Interviewer: The target is a bacterial thioredoxin-like fold domain-containing protein.

Target sequence: MKIELYRTILCPRCLLVSRALQKIVAHSPHLELETIEVATNLMRTRKAGIKTVPTIKIGNDVLTGLILTPRMIHRFIEKHLQDNDSGPT

Starting binder: SSFEEEIEEVLKELGEEAEEYRELFEEFYKNFEKASEELAKKLKENGIPPEEVIKVLEEMGVEPEFVAKFKAILEKVYES

In silico complex, binder last:
């Protein structure tokens, strides 16, 4: 499962998210992380519909907010691992 | 609404890992000018309009303090 992180080196809040994702991906060989610097990828960022940094994108779903905690990140990833089955509950 | 208050809430949740994250923030502040110069050089080499980048960073919620510091560095790099 591919995880995209939209962020900038100018954003200290993005450091927490980047570190948390690196730890998760390091222990999960079926996960891949791509980090996108928004300042050098303006068009890609706009086309993806990204409004704020940091933003985590899995498929067509995004997790964004002023502060993204490791707990929020884990829940978002876990949701998409389970939601691959498209359960109706 | 302050950045410092929200960081403090995150550090409380991290518990024992909070020190690692403080070290990351300290390194961010120490390296900001050099990292900003490197980013600005990439933007100049790619011909990206500096005013467009600044507007996007502001709209995406990058703190005004860091945007202002980056803008000054960006202007110096584009003048060279």

Designer: Every structure and outcome here is computed, not measured.

Interviewer: The first variant combines L14Y, L39M, M60I and F66M. What do the original residues touch?

Designer: On the target, Leu14 meets Pro70, Leu39 covers Ile9, Leu10, Glu37 and Ala39, and Phe66 meets Pro12. The binder's Met60, in helix 3, contacts target Val38, Thr45, Thr52 and Val53. The variant is predicted to bind more weakly. Tyr14 gains contacts, but Met39 loses target Leu10 and Ile60 loses Thr45, which may outweigh that gain.

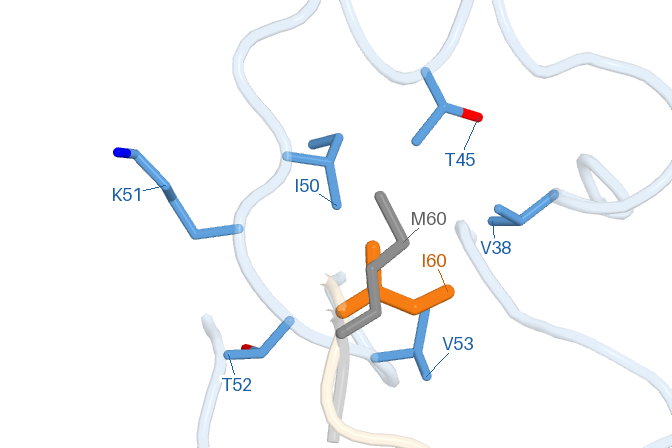
M60I near target Thr45, Thr52 and Val53, with the old side chain gray, the new one orange and target residues blue. Dashes in these pictures mark polar contacts in a single prediction; the description keeps to bonds found in a majority of the models.

Interviewer: What about L57V and E63Q?

Designer: Leu57, in helix 3, touches target Thr8 and Leu10, while Glu63, in the following loop, forms a salt bridge with target Arg13. Together the mutations are predicted to be harmless, without improving anything. Val57 keeps only Leu10 and the bridge disappears, so both lost contacts look dispensable.

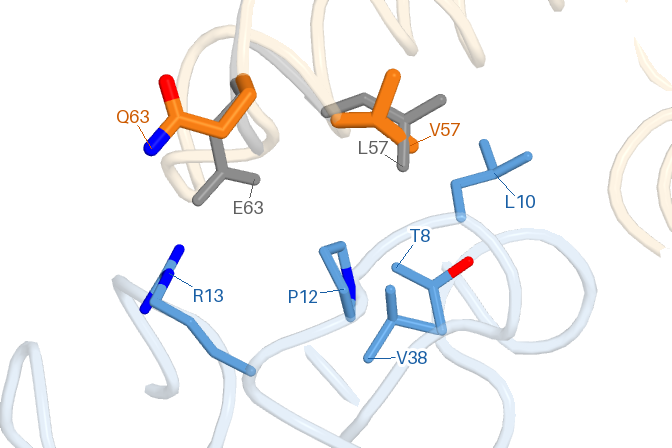
L57V and E63Q with target Thr8, Leu10 and Arg13.

Interviewer: Y21H and F28L, in helix 2?

Designer: Tyr21 rests on target Leu16, and Phe28 on target Leu10, Pro12 and Leu15. This pair is predicted to weaken binding greatly. His21 has no stable contact and Leu28 keeps only Pro12. Smaller side chains probably leave this hydrophobic patch poorly covered.

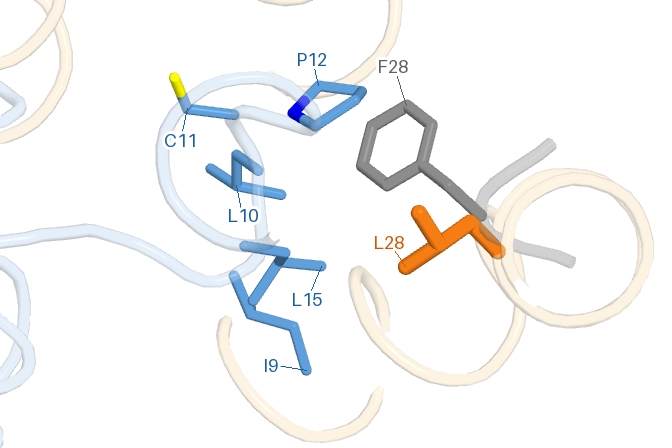
F28L beside target Leu10, Pro12 and Leu15.

Interviewer: L39F, E52W, G61Q and F66K?

Designer: Leu39, in helix 2, and Phe66, in helix 4, touch target Leu10 and Pro12 respectively. Glu52 meets target Leu42, and Gly61's backbone hydrogen-bonds to target Arg13. The set is predicted to be very harmful. Phe39 loses Leu10, Gln61 loses that hydrogen bond, and the backbone bond between binder Met60 and target Val53 goes too. Replacing glycine may distort the loop, though the other mutations could share the blame.

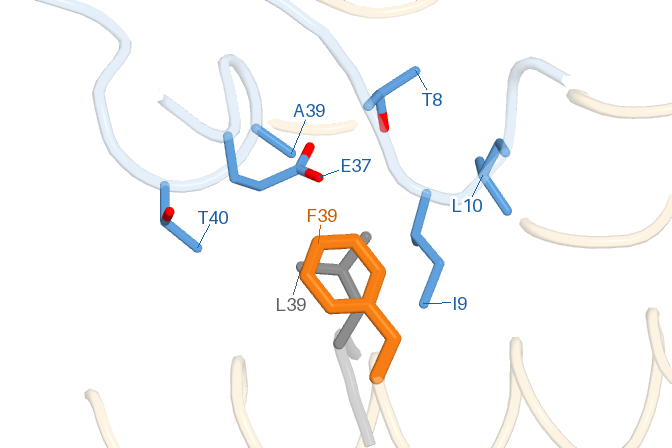
L39F with target Ile9, Leu10, Glu37 and Ala39.

Interviewer: F3M, E13L, L24E and A35K?

Designer: In helix 1, Phe3 touches target Pro12 and Arg13, and Glu13 touches target Thr69. In helix 2, Leu24 meets target Arg19 and Ala35 grazes target Ile9. Predicted binding is about unchanged. Glu24 forms a salt bridge with Arg19 and Leu13 shifts to target Ile67, while Met3 disengages, so gains and losses may cancel.

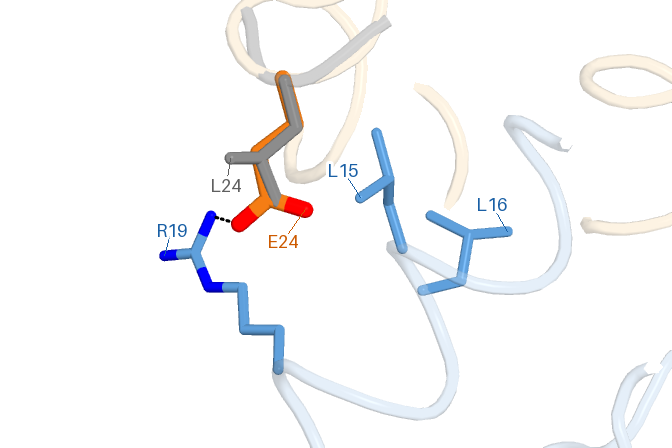
L24E beside target Leu16 and Arg19.

Interviewer: F28V, E52D, M60I and F70Y?

Designer: Phe28 and Phe70, from helices 2 and 4, both touch target Leu10. Glu52 and Met60 reach target Leu42 and Val53 respectively. This variant is predicted to bind far more weakly. Its placement is too uncertain to read contacts, though shrinking Phe28 is again a suspect.

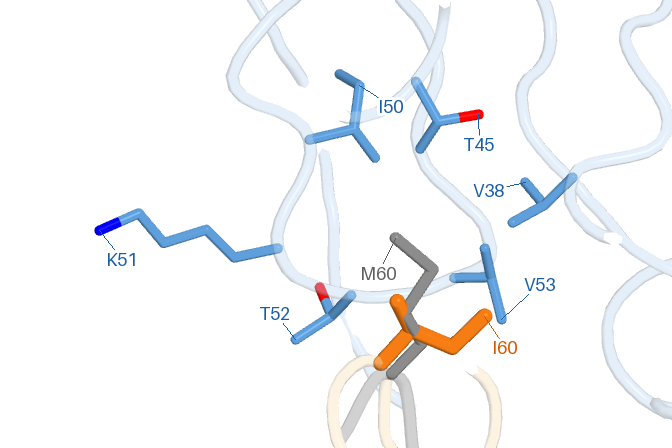
M60I with target Val38, Thr52 and Val53.

Interviewer: E52L and E59A, in helix 3?

Designer: Glu52 lies against target Leu42, and Glu59 only brushes target Lys51. They are predicted to be harmless but no help. Leu52 keeps the same partner, suggesting that contact needs no charge. The starting binder remains the working design.

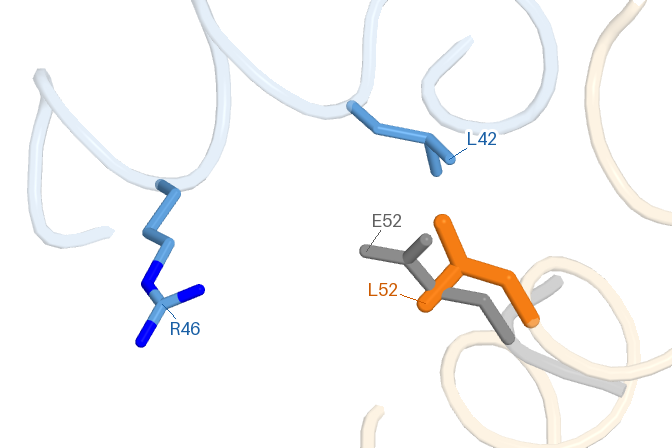
E52L near target Leu42 and Arg46.

Interviewer: L43V and V56F?

Designer: Leu43, in helix 2, covers target Ala39 and Thr40, and Val56, in helix 3, reaches only target Leu42. The pair is predicted to strengthen binding and becomes the working design. Phe56 spreads across target Val38, Leu42, Thr45 and Arg46. Val43 recedes, while binder Ile48 meets target Thr40 and Leu42. The ring plausibly fills space valine left open, although neither mutation appears alone.

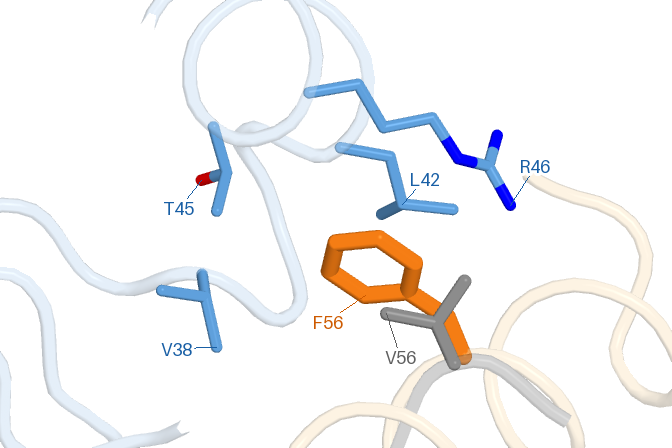
V56F among target Val38, Leu42, Thr45 and Arg46.

Interviewer: F28Y and M60R?

Designer: Phe28 now touches target Leu10, Cys11, Pro12 and Leu15, and Met60 runs along target Lys51 to Val53. The prediction is for little change in binding. Tyr28 hydrogen-bonds to the backbone of target Ile9 and Cys11. Arg60 keeps the Val53 backbone bond and adds one to target Ile50, but sits near the like-charged target Arg46, whose bridge to binder Glu59 is lost. Repulsion may offset the new bonds.

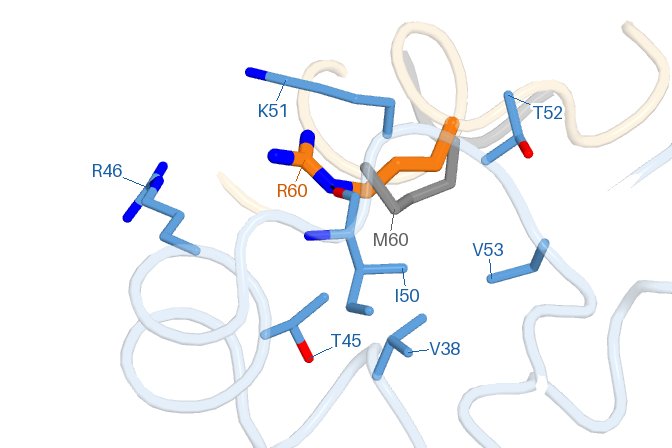
M60R near target Arg46, Ile50 and Val53.

Interviewer: F3M, N46K, A72P and Y78F?

Designer: Phe3 now just skims target Arg13, and Asn46, in helix 2, skims target Thr40. Ala72 and Tyr78, in helix 4, make no lasting contact. The combination is predicted to be helpful, and all four carry forward. Lys46 lies against Thr40 and hydrogen-bonds to its backbone. Its longer reach is the likeliest explanation, since the other new residues stay off the target.

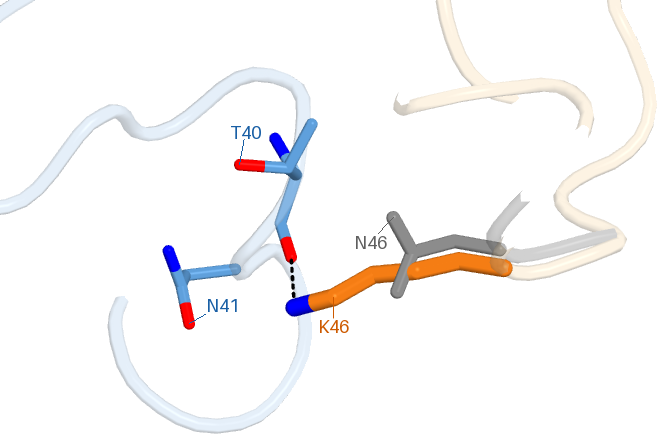
N46K beside target Thr40 and Asn41.

Interviewer: F25M, K42N, K46Q and V53Y?

Designer: In helix 2, Phe25 meets target Pro12, Lys42 grazes target Thr40, and Lys46 makes that new bond. Val53, in helix 3, brushes target Ala39. Here the binder is predicted to bind more weakly. Gln46 loses the hydrogen bond. Tyr53 reaches target Ala39 and Leu42, but binder Ile48 and Glu52 lose their contacts, perhaps through crowding.

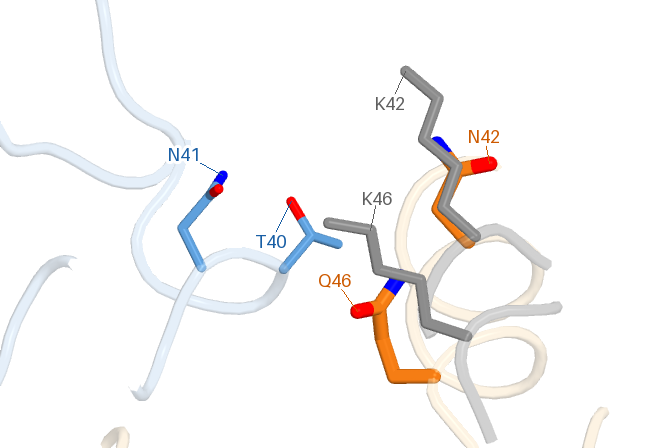
K46Q and K42N near target Thr40 and Asn41.

Interviewer: E9A and E63N?

Designer: Glu9, in helix 1, has no steady partner, and Glu63 pairs with target Arg13. These are predicted to be harmless, with no gain. Asn63 lets go, but binder Glu6 bridges to Arg13 instead, possibly compensating.

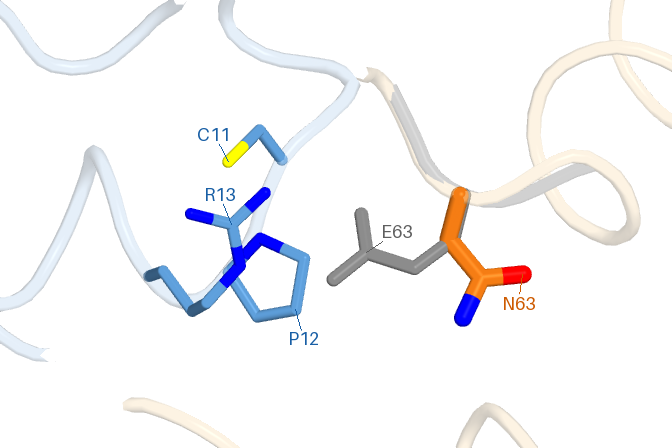
E63N near target Pro12 and Arg13.

Interviewer: L24D and S36A, in helix 2?

Designer: Leu24 contacts target Leu16 and Arg19, while Ser36 lightly touches target Ile9 and Leu10. The variant is predicted to bind more tightly, so it becomes the working design. Asp24 takes over the Arg19 salt bridge from binder Glu20, and binder Glu6 and Ile7 settle against target Ile67. An acid suits arginine, but the earlier Glu24 variant bridged it without a net gain. Aspartate's shorter reach may matter, or alanine may stabilize the helix.

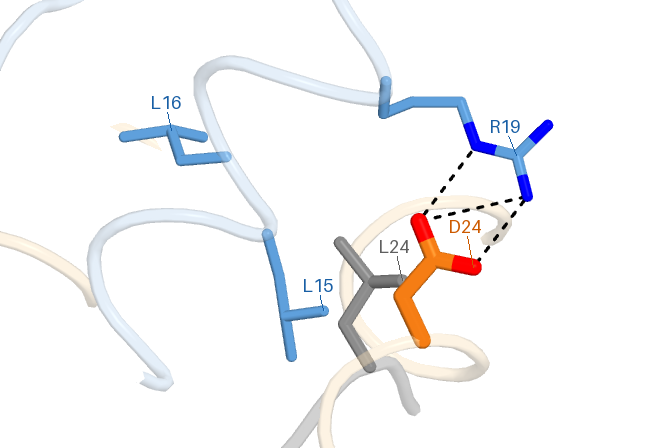
L24D beside target Leu16 and Arg19.

Interviewer: Y21N, I48S, V62T and F70L?

Designer: Tyr21 covers target Leu16 and Arg19. Ile48, in a loop, meets target Thr40 and Leu42, while Val62 and Phe70 touch target Leu10. The set is predicted to weaken binding sharply. Asn21 keeps only Leu16 and Ser48 detaches, although Thr62 and Leu70 still reach Leu10. Losing so much nonpolar surface is the probable cause.

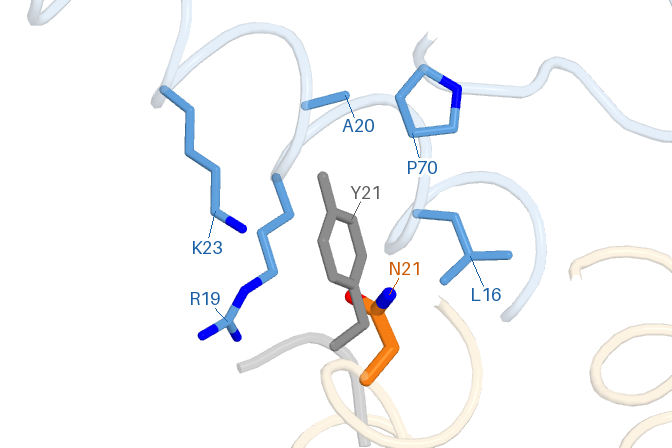
Y21N near target Leu16 and Arg19.

Interviewer: I7E, V10L, Y21E and E52P?

Designer: In helix 1, Ile7 touches target Ile67, and Val10 touches target Leu16 and Thr69. Tyr21 and Glu52 rest on target Arg19 and Leu42 respectively. These mutations are predicted to be harmful. The binder's Glu7 and Leu10 disengage, and Glu21 retains only Leu16, forming no bridge to Arg19. Charge seems a poor substitute for packing here, and proline may also disturb helix 3.

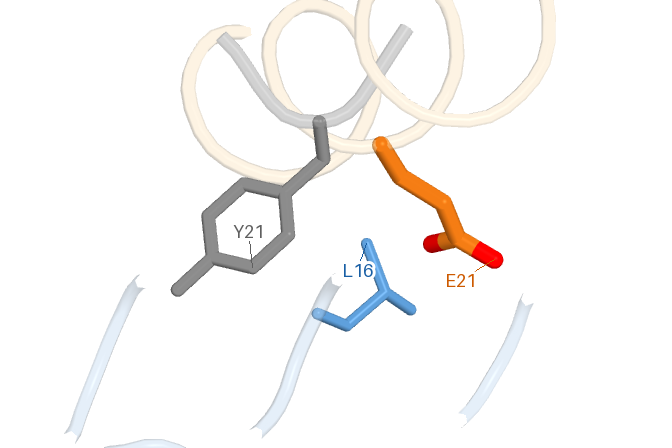
Y21E beside target Leu16, with the old binder laid onto the new pose.

Interviewer: F28W, K42E, E63N and P72K?

Designer: Phe28 sits in its patch around target Pro12, Lys42 grazes target Thr40, Glu63 bridges to target Arg13, and Pro72 touches nothing steadily. Binding is predicted to weaken. Trp28 hydrogen-bonds to target Ile9's backbone but loses target Leu10, and the binder's Glu6 and Ile7 leave target Ile67. Since E63N was tolerated earlier, the oversized ring is a likelier culprit, though not isolated.

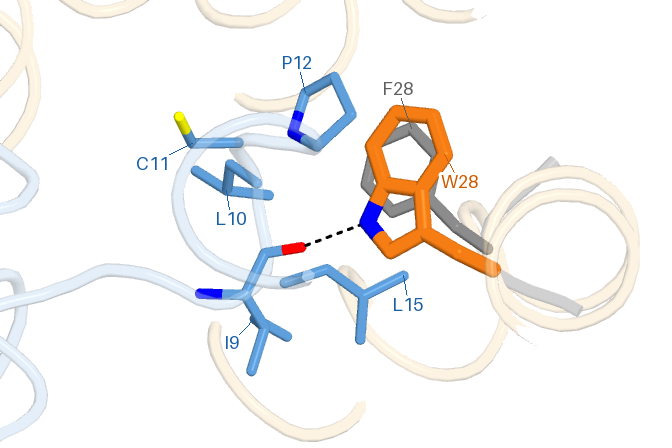
F28W with target Ile9, Leu10, Pro12 and Leu15.

Interviewer: E13D, Y29H, V43I and E63F?

Designer: Glu13, Tyr29 and Val43 lightly touch target Arg71, Pro12 and Thr40 respectively, and Glu63 holds target Arg13. This variant is predicted to bind more weakly. Phe63 lies against Arg13 without a salt bridge, and helix 1 loses some contacts. Earlier variants tolerated losing that bridge, so the contacts don't settle the cause.

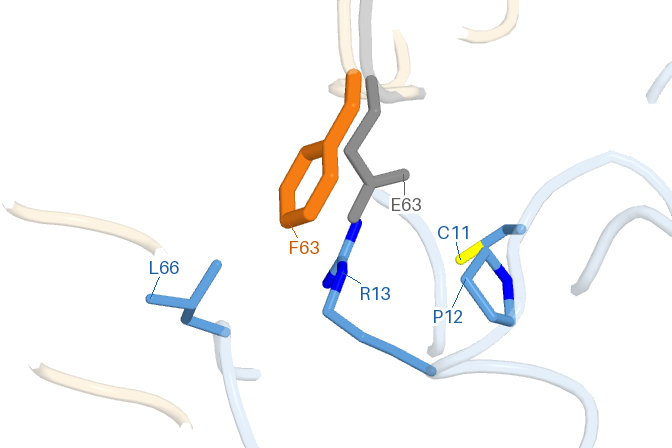
E63F near target Pro12 and Arg13.

Interviewer: Which design comes out best?

Designer: The one carrying F3M, L24D, S36A, L43V, N46K, V56F, A72P and Y78F. It is predicted to bind far more tightly than the start, with a confidently modelled interface.

Final binder: SSMEEEIEEVLKELGEEAEEYREDFEEFYKNFEKAAEELAKKVKEKGIPPEEVIKFLEEMGVEPEFVAKFKPILEKVFES

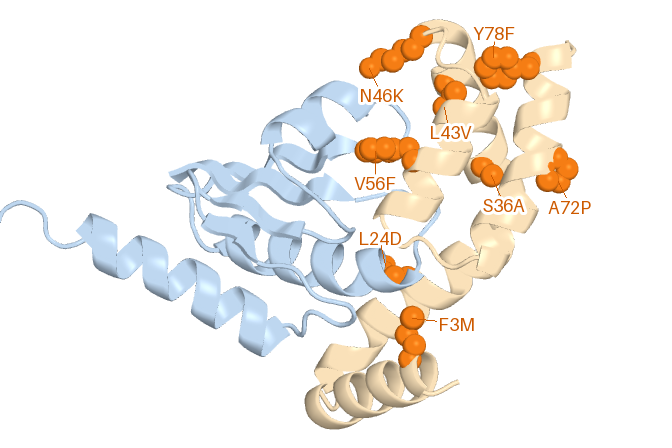
The final complex, target pale blue and binder pale orange, with side chains that differ from the start as orange spheres.

Interviewer: What does this target want from a binder?

Designer: The predictions favor hydrophobic cover over target Leu10, Pro12, Leu15 and Leu16. The binder supplies it with phenylalanine or tyrosine at 28, tyrosine at 21, and support from Phe25, Phe32, Leu39, Phe66 and Phe70. Around target Leu42, they favor a large ring at binder position 56, with isoleucine at 48.

Favored polar contacts include binder Asp24 with target Arg19, binder Lys46 with target Thr40, and backbone bonds from binder Met60 and Gly61 to target Val53 and Arg13. The binder's Glu63 salt bridge appears less essential.

Since mutations come in groups, the warnings are inferences: avoid shrinking binder residues 21 and 28, tryptophan at 28, polar replacements for Ile7 or Ile48, and a bulky side chain at 61.